# Residue Choices in a Nanobody Against 6-Carboxy-5,6,7,8-tetrahydropterin Synthase

The target is a bacterial 6-carboxy-5,6,7,8-tetrahydropterin synthase.

Target sequence: MRICRAYTLESSHQLTGVPPTHKCSRLHGHQYRVVLTIEGPVDPVSGFVIDFWELDRAFAPLHEQLDHHHLNDVPGLGNPTAELIATWIGERLAIPGLRRVTVYETPDCWAEWDSPA

Starting nanobody, the binder, with residues numbered sequentially from 1: EVQLVESGGGQVETGGSLRLSCQASGSIASLKQLAWFRQRPGKEREFVATIFRADGSPTYGSSVKGRFTISRDNAKSTVYLQMNSLKPEDTAVYYCYASNRRGYSWGQGTQVTVSS

Predicted complex (target, then binder):
Amino acid sequence: MRICRAYTLESSHQLTGVPPTHKCSRLHGHQYRVVLTIEGPVDPVSGFVIDFWELDRAFAPLHEQLDHHHLNDVPGLGNPTAELIATWIGERLAIPGLRRVTVYETPDCWAEWDSPA
Amino acid sequence: EVQLVESGGGQVETGGSLRLSCQASGSIASLKQLAWFRQRPGKEREFVATIFRADGSPTYGSSVKGRFTISRDNAKSTVYLQMNSLKPEDTAVYYCYASNRRGYSWGQGTQVTVSS
């Protein structure tokens, strides 16, 4: 069974390694959507794969570092592309059954980080 | 699965200090996240301080940054929370938390009461 939990980030960024004419080469505000995908058996007593409350607690320290922050200043993130944000979350988030971290830069553009086997 | 037992809670005056300890039943060196959370009266459980294995430095909640310090002693399988400059709003049950890819564990909690 797979369950998903989505979070919104209201952050700012400035991409590095792009031409100066690139729209993201300058500082700007950005809304990201982070989707955590958990995969596992449904517990026969609780009926959960994992309690969303547990998921929210585990993610809260990462959310606080990203939300309402300039992403270029987040330690260990580097150039804040959707790919590197997803990787940064996946490397830190310690949740049983974490299968995927999806980061939407726009409603139509996203990156997917898959947990290693 | 790691078992966690907190200690070091109690009553203290505003401006005082306490050190919380969390004893783990097994090795903590390989755990992906070690943290302290708290539940203030009438509030949801909130993170206080965390160590991610991937990071070189701990992360703190905004309300405690500069006043609280999380640390660990892998040889003793113990996580600490040094709480300085305590305020009445720091009154809460404090929980130790540990997790990896296979599971997570909460301690039973230890009460901290800061009198005005």

Every structure and every effect on binding described here is computed, not measured, so take each as a prediction.

## 1. Positions 33, 103 and 104

Does a mutant with arginine in place of Gln33, threonine in place of Gly103 and leucine in place of Tyr104 favour or disfavour binding to the target? It is predicted to disfavour binding, by a large margin, so the starting design remains the parent. In that parent, Tyr104 in CDR3 packs against the target's Ile50, Glu54 and Pro96. Gln33 in CDR1 only grazes Ala58, Pro61 and Ala94, and Gly103 brushes Pro96. The model finds no dependable placement for the mutant, so there are no new contacts to read. Arginine may be a poor fit beside that largely nonpolar patch, but three replacements arrived together and none can be blamed alone.

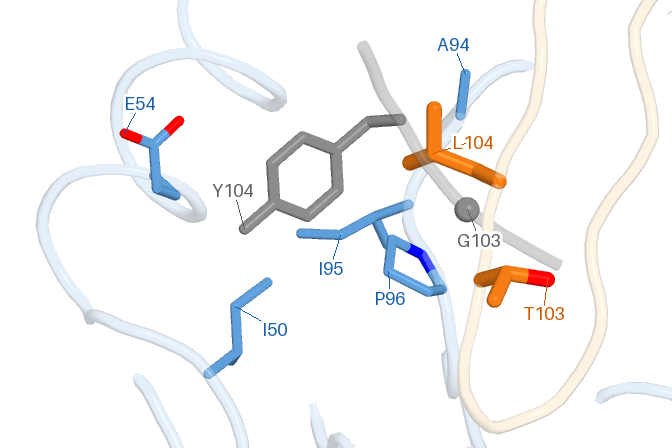
Leucine in place of Tyr104 and threonine in place of Gly103, with the old side chains in gray, the new ones in orange and target residues Ile50, Glu54, Ala94, Ile95 and Pro96 in blue. Only one of the repeated predictions is pictured each time, with dashes for its possible hydrogen bonds; some don't hold up in repeat predictions, and the text doesn't count them.

## 2. Positions 52 and 104

Would tyrosine in place of Phe52, together with leucine in place of Tyr104, strengthen how the binder grips the target? No, the grip is predicted to weaken greatly, and the parent stands. Phe52, in CDR2, lies against the target's Pro61, Leu62 and Arg92, while Tyr104 covers Ile50, Glu54 and Pro96. Once more the mutant has no trustworthy pose. One possible reason is that tyrosine brings a polar hydroxyl to a place where phenylalanine meets proline and leucine. The pair was changed at once, however, so the loss cannot be divided between them.

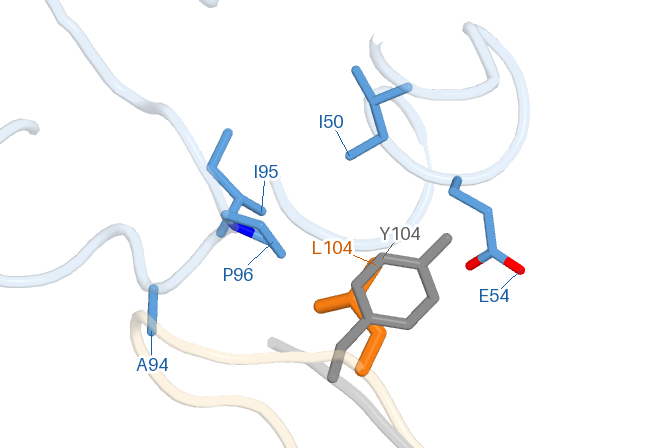
Leucine in place of Tyr104, drawn with target residues Ile50, Glu54, Ala94, Ile95 and Pro96.

## 3. Positions 54, 99 and 103

True or false: isoleucine in place of Ala54, alanine in place of Ser99 and serine in place of Gly103 together strengthen binding to the target? True, binding is predicted to improve, and this mutant becomes the parent. Ala54 in CDR2 touches only the target's Arg92; Ile54 reaches both Glu91 and Arg92. In CDR3, Ser99 gives up a hydrogen bond to the backbone of Ala94, though Ala99 still packs on that residue. Position 103 grazes Pro96 before and after, and Trp106 loses its packing on Trp53. The larger side chain at 54 is the clearest gain in contact, so it may account for much of the benefit, but the three replacements were never separated.

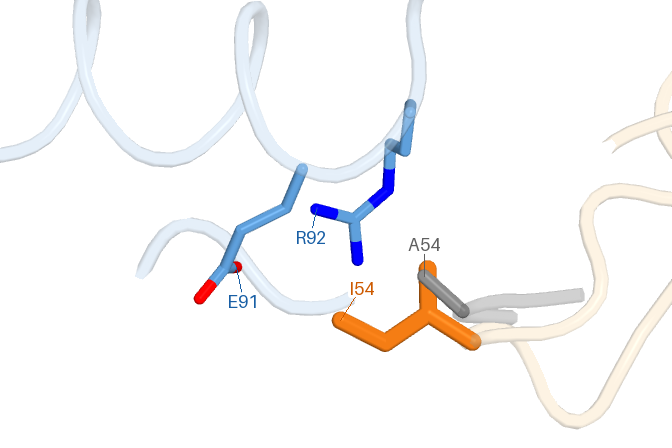
Isoleucine in place of Ala54, drawn with target residues Glu91 and Arg92.

## 4. Positions 50 and 55

If we put isoleucine in place of Thr50 and glycine in place of Asp55, do we lose affinity? Yes, predicted affinity falls steeply, and the parent is kept. Both residues belong to CDR2. Thr50 packs on the target's Pro61, and Asp55 both packs on Arg92 and forms a salt bridge with it. Glycine has no charge to offer Arg92, which probably hurts. The mutant's pose is too uncertain to confirm this, and isoleucine's share of the loss stays unknown.

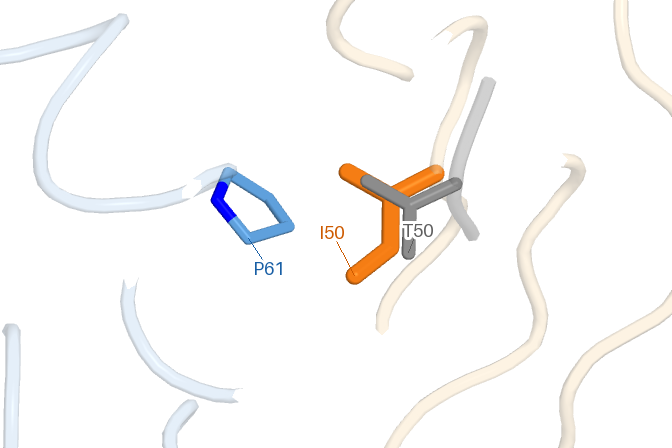
Isoleucine in place of Thr50, drawn with target residue Pro61.

## 5. Positions 57 and 59

For the mutant with glutamate in place of Ser57 and tyrosine in place of Thr59, which way does binding to the target move? Upward: binding is predicted to improve, and this mutant is the new parent. Position 57 makes no steady contact with either residue. At 59, also in CDR2, threonine hydrogen-bonds to the target's Gln65 and packs on it. Tyrosine drops that hydrogen bond but keeps the packing, adds Trp88, and hydrogen-bonds to Arg92. Some contacts vanish elsewhere: Lys32 from Leu93, and the packing of Asp55 on Arg92. The broader reach of an aromatic side chain at 59 is the likeliest reason for the gain, though Glu57 cannot be ruled out as a contributor.

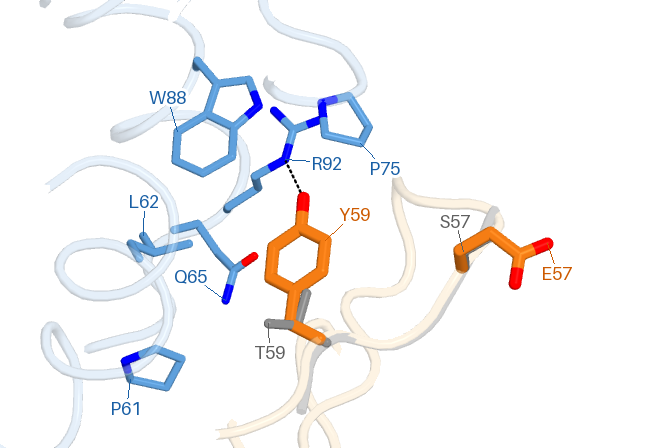
Tyrosine in place of Thr59 and glutamate in place of Ser57, drawn with target residues Pro61, Leu62, Gln65, Pro75, Trp88 and Arg92.

## 6. Position 97

Does asparagine in place of Tyr97 weaken or strengthen the grip of this binder on the target? It is predicted to weaken it, plainly, so the parent is retained. Tyr97, in CDR3, has only light contact with the target's Ala58 and Ala94, and Asn97 has none that lasts. The larger shifts are in its neighbours. Tyr104 gains Ala58 but leaves Glu54 and Ile95, and Trp106 no longer packs on Arg57. Perhaps the bulky ring at 97 helps to hold the surrounding binder residues in place, a job the smaller, polar asparagine does less well.

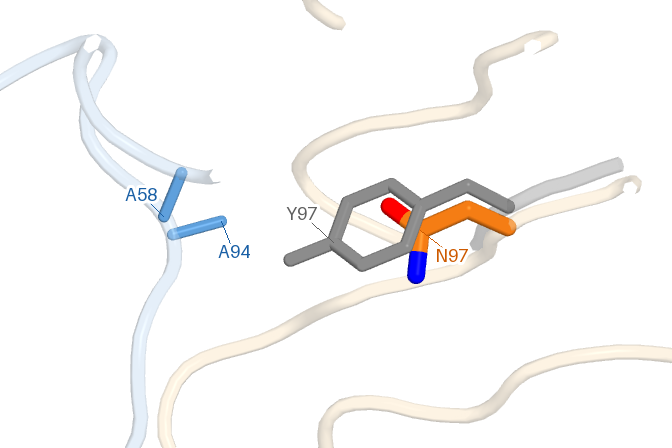
Asparagine in place of Tyr97, drawn with target residues Ala58 and Ala94.

## 7. Positions 32, 52 and 59

Now take valine in place of Lys32, tryptophan in place of Phe52 and threonine in place of Tyr59. Does this mutant favour or disfavour binding to the target? It is predicted to disfavour it strongly, and the parent does not change. Lys32, in CDR1, hydrogen-bonds to the backbone of the target's Gly90 and Leu93 and packs on Arg92 and Ala94. Valine keeps the packing but cannot form those hydrogen bonds. Trp52 touches the same Pro61, Leu62 and Arg92 as phenylalanine did. Thr59 regains the hydrogen bond to Gln65 but loses Trp88 and Arg92. Arg101 picks up a hydrogen bond to the backbone of Gly90, evidently too little to compensate. The visible losses are at 32 and 59, and the two cannot be weighed separately.

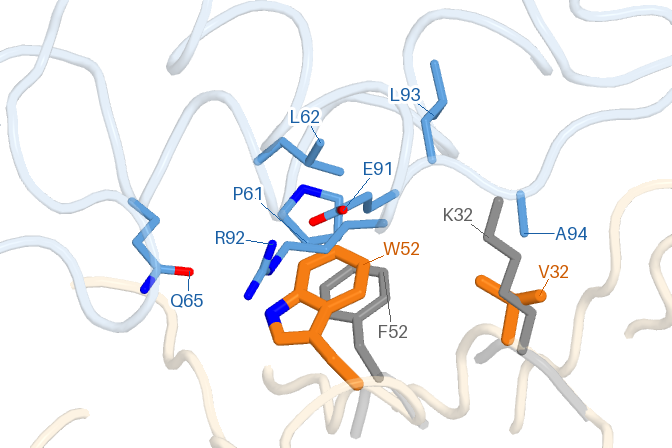
Valine in place of Lys32 and tryptophan in place of Phe52, drawn with target residues Pro61, Leu62, Gln65, Glu91, Arg92, Leu93 and Ala94.

## 8. Positions 32 and 55

Would leucine in place of Lys32, with glycine in place of Asp55, strengthen how the binder grips the target? No, the prediction is a much weaker grip, and the parent holds. Leu32 packs only on the target's Ala94, so the hydrogen bonds to Gly90 and Leu93 are gone. Gly55 merely grazes Arg92, where Asp55 had a salt bridge. Ile54 also comes away from Arg92, and Tyr59 exchanges Trp88 for Glu64. Arg101 gains a hydrogen bond to the backbone of Gly90. Two charged side chains have been lost along with their polar contacts, which plausibly explains the drop, but not how much each one matters.

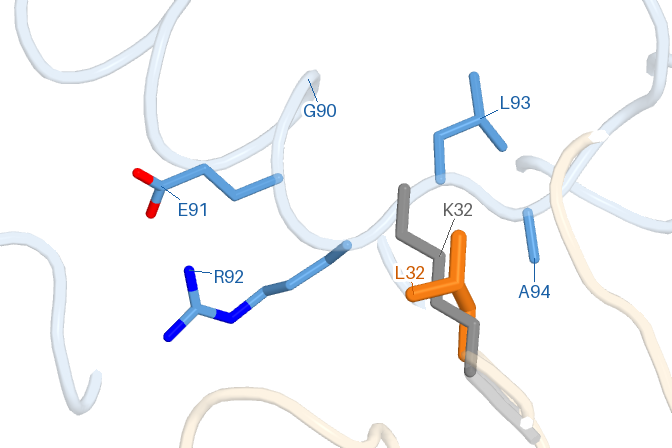
Leucine in place of Lys32, drawn with target residues Gly90, Glu91, Arg92, Leu93 and Ala94.

## 9. Positions 54 and 59

True or false: tyrosine in place of Ile54 and arginine in place of Tyr59 strengthen binding to the target? False; binding is predicted to become far weaker, and the parent stays. Ile54 packs on the target's Glu91 and Arg92, while Tyr59 packs on Gln65 and Trp88 and hydrogen-bonds to Arg92. The mutant settles into no reliable pose. Arginine at 59 would bring positive charge towards a target arginine, so repulsion is a reasonable suspicion. Tyr54 may contribute too.

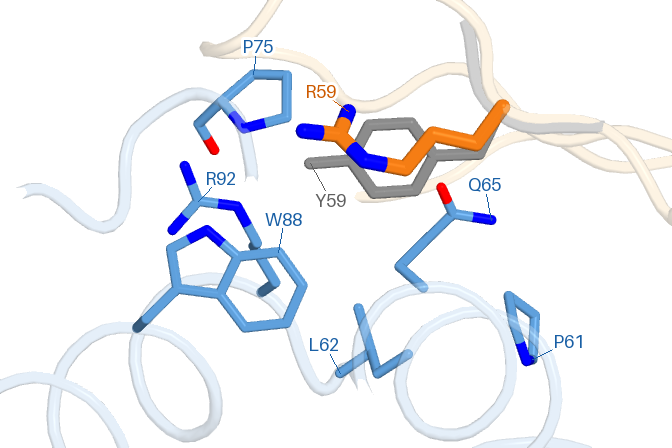
Arginine in place of Tyr59, laid onto the earlier design's pose and drawn with target residues Pro61, Leu62, Gln65, Pro75, Trp88 and Arg92.

## 10. Positions 55 and 104

If we make glycine in place of Asp55 and leucine in place of Tyr104, do we lose affinity? Yes, affinity is predicted to fall, and the parent survives. Gly55 has no steady contact, so the salt bridge with the target's Arg92 disappears. Tyr104 packs on Glu54, Ile95 and Pro96; Leu104 keeps only Pro96. Tyr59 swaps Trp88 for packing and a hydrogen bond with Glu64, and Arg101 hydrogen-bonds to Ser115. The missing salt bridge is a natural suspect, but this mutant alone cannot tell us which replacement is responsible.

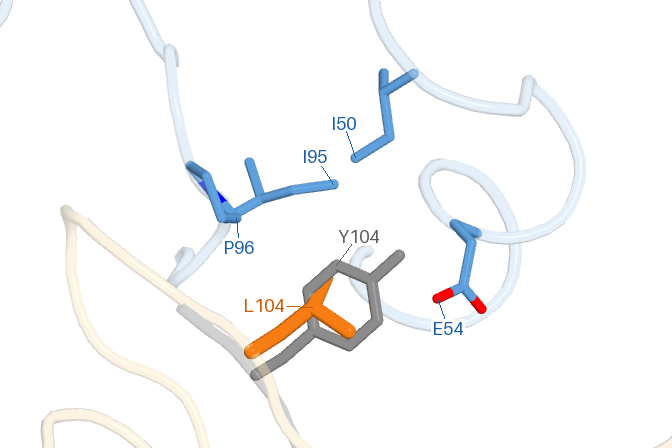
Leucine in place of Tyr104, drawn with target residues Ile50, Glu54, Ile95 and Pro96.

## 11. Position 102

For the mutant with valine in place of Arg102, in which direction does binding to the target change? In no clear direction: predicted binding is about the same, and the parent is not replaced. Arg102, in CDR3, only skims the target's Pro96, and so does Val102. Since so little rests on this side chain, its charge seems dispensable. Lys32 does gain packing on Leu93, and Arg101 gains hydrogen bonds to Ser115 and the backbone of Gly90, yet these extras bring no predicted benefit.

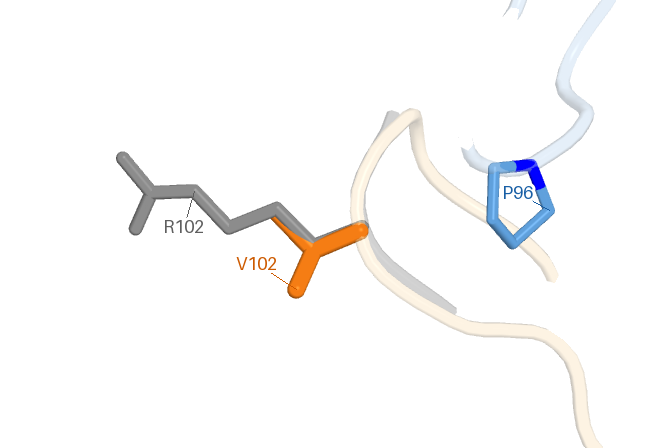
Valine in place of Arg102, drawn with target residue Pro96.

## 12. Position 101

Does lysine in place of Arg101 weaken or strengthen the grip of this binder on the target? Neither; the predicted grip is essentially unchanged, and the parent remains. Arg101, in CDR3, packs on the target's Pro116. Lys101 spreads itself thinly, lightly touching Ile95, Pro96, Gly97, Ser115 and Pro116, while Lys32 gains packing on Leu93. Both residues are long and positively charged, which may be why the exchange matters so little.

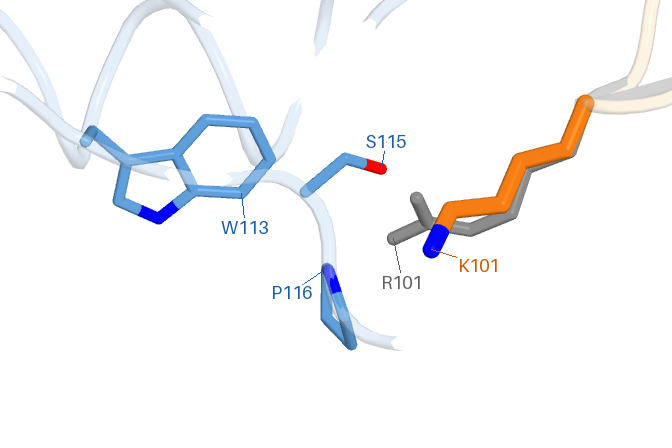
Lysine in place of Arg101, drawn with target residues Trp113, Ser115 and Pro116.

## 13. Positions 52 and 99

Does proline in place of Phe52, along with valine in place of Ala99, favour or disfavour binding to the target? It is predicted to disfavour binding heavily, and the parent carries on. Phe52 packs on the target's Pro61, Leu62 and Arg92, and Ala99 packs on Ala94. No dependable pose emerges for the mutant. Proline is smaller than phenylalanine and lacks its aromatic ring, so it probably fills this site poorly, though Val99 may share the blame.

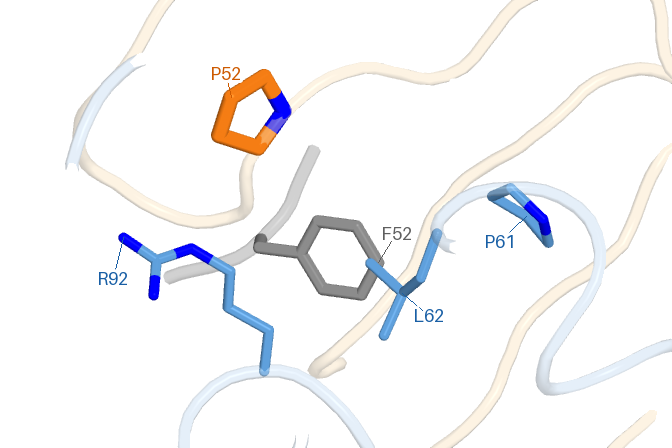
Proline in place of Phe52, drawn with target residues Pro61, Leu62 and Arg92.

## 14. Positions 32 and 104

Would phenylalanine in place of both Lys32 and Tyr104 strengthen how the binder grips the target? No, binding is predicted to stay roughly where it was, and so does the parent. Phe32 loses every steady contact that Lys32 had with the target. Phe104 keeps Glu54 and Pro96 and trades Ile95 for Ile50. Elsewhere, Gln33 packs on Ala94, Glu44 forms a salt bridge with Arg57, and Arg45 moves from Arg57 to Trp53, while Phe52 leaves Pro61. The gains may offset the losses at 32, so the lysine looks useful but not indispensable.

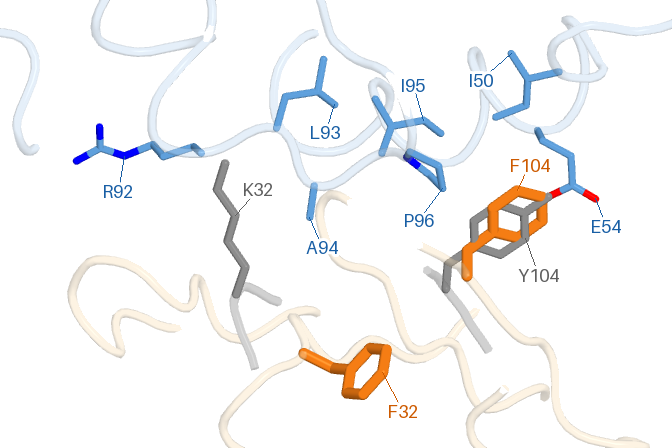
Phenylalanine in place of Tyr104 and of Lys32, drawn with target residues Ile50, Glu54, Arg92, Leu93, Ala94, Ile95 and Pro96.

## 15. Position 104

True or false: leucine in place of Tyr104, with nothing else altered, strengthens binding to the target? True, binding is predicted to improve, and this mutant becomes the parent. Leu104 packs only on the target's Pro96, giving up Glu54 and Ile95, so its own contacts do not explain the gain. Its neighbours offer a hint. The side chain of Arg45 no longer crowds the like-charged Arg57; it packs on Trp53, while its backbone hydrogen-bonds to Arg57. Lys32 also packs on Leu93. Relief of that repulsion may help. Notice, too, that the same leucine paired with Gly55 lowered predicted binding from the same parent, which points to the loss of Asp55 as the harmful part of that pair.

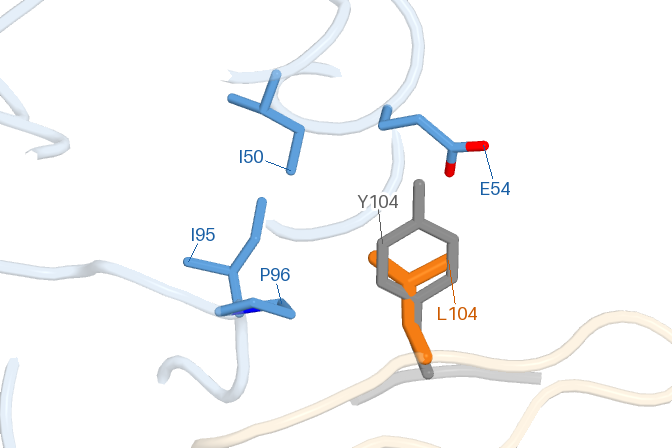
Leucine in place of Tyr104, drawn with target residues Ile50, Glu54, Ile95 and Pro96.

## 16. Position 97

If we make threonine in place of Tyr97, do we lose affinity? Yes, a large loss is predicted, and the parent is unchanged. The light touch of Tyr97 on the target's Ala58 and Ala94 disappears. Arg45 loses both its packing on Trp53 and its backbone hydrogen bond to Arg57, and Leu104 comes off Pro96. As with asparagine, a smaller side chain at 97 is accompanied by losses around it, consistent with a supporting role for the tyrosine ring.

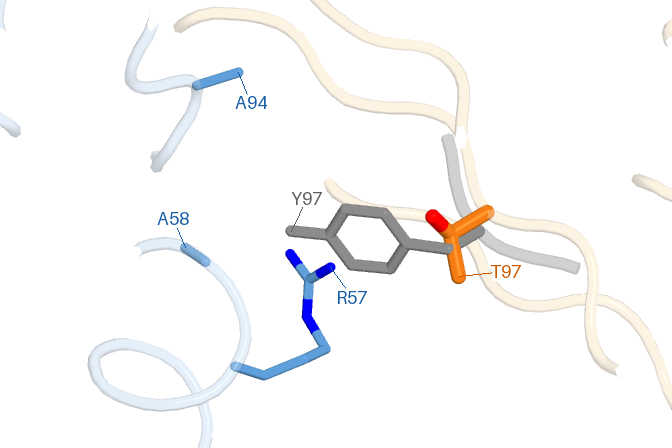
Threonine in place of Tyr97, drawn with target residues Arg57, Ala58 and Ala94.

## 17. Positions 33 and 50

For the mutant with methionine in place of Gln33 and valine in place of Thr50, which way does binding to the target move? Upward: binding is predicted to improve, and the mutant is carried forward. Gln33 merely grazes the target's Pro61 and Ala94, whereas Met33 packs firmly on Pro61. Val50 packs on Pro61 just as Thr50 did. Tyr59 gains Glu64 but loses Trp88 and its hydrogen bond to Arg92. Two nonpolar side chains now meet a proline, a sensible match, though the credit belongs to the pair.

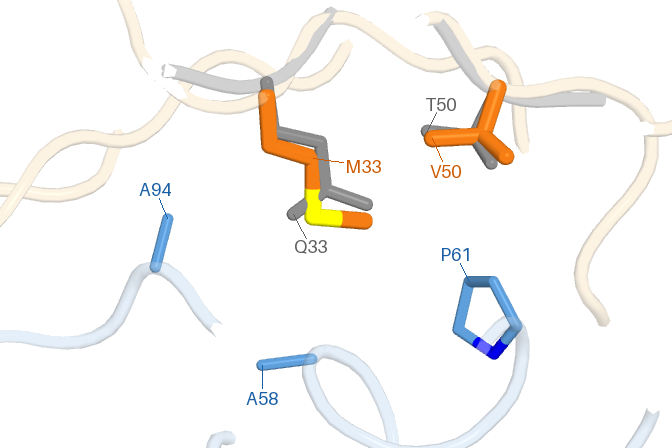
Methionine in place of Gln33 and valine in place of Thr50, drawn with target residues Ala58, Pro61 and Ala94.

This last mutant is the best design overall, predicted to bind far better than the starting one.

Final nanobody: EVQLVESGGGQVETGGSLRLSCQASGSIASLKMLAWFRQRPGKEREFVAVIFRIDGEPYYGSSVKGRFTISRDNAKSTVYLQMNSLKPEDTAVYYCYAANRRSLSWGQGTQVTVSS

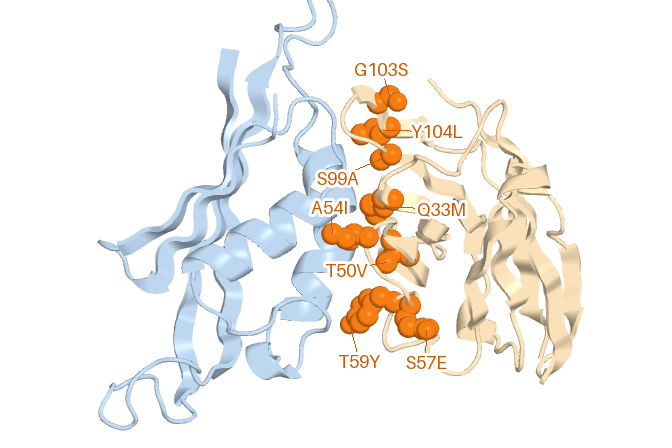
The whole final complex, with the target in pale blue, the binder in pale orange and the side chains that differ from the start as orange spheres.

## What this target wants from a binder

Around the target's Pro61, the predictions favor nonpolar side chains: phenylalanine at 52, and methionine at 33 with valine at 50. Tyrosine, tryptophan and proline at 52 all appeared in losing mutants, but always with other replacements, so the case for phenylalanine is suggestive rather than proven.

Around Arg92, they favor a negative charge. Asp55 supplies it, and glycine there accompanied a loss every time, most tellingly beside Leu104. Isoleucine at 54 and tyrosine at 59 also appear to suit this region, while arginine at 59 is best avoided.

Lysine at 32 can hydrogen-bond to the backbone of Gly90 and Leu93. Valine and leucine there came with large losses, yet phenylalanine, paired with Phe104, was tolerated.

In CDR3, the predictions favor keeping Tyr97 despite its faint contact, since both smaller replacements failed on their own. They favor leucine at 104, against Pro96, now that it has been tested alone. Positions 101 and 102 look more forgiving: lysine at the first and valine at the second changed little.

The broader lesson is to match nonpolar surface with nonpolar side chains, to answer Arg92 with negative charge, and not to judge a residue by its direct contacts alone.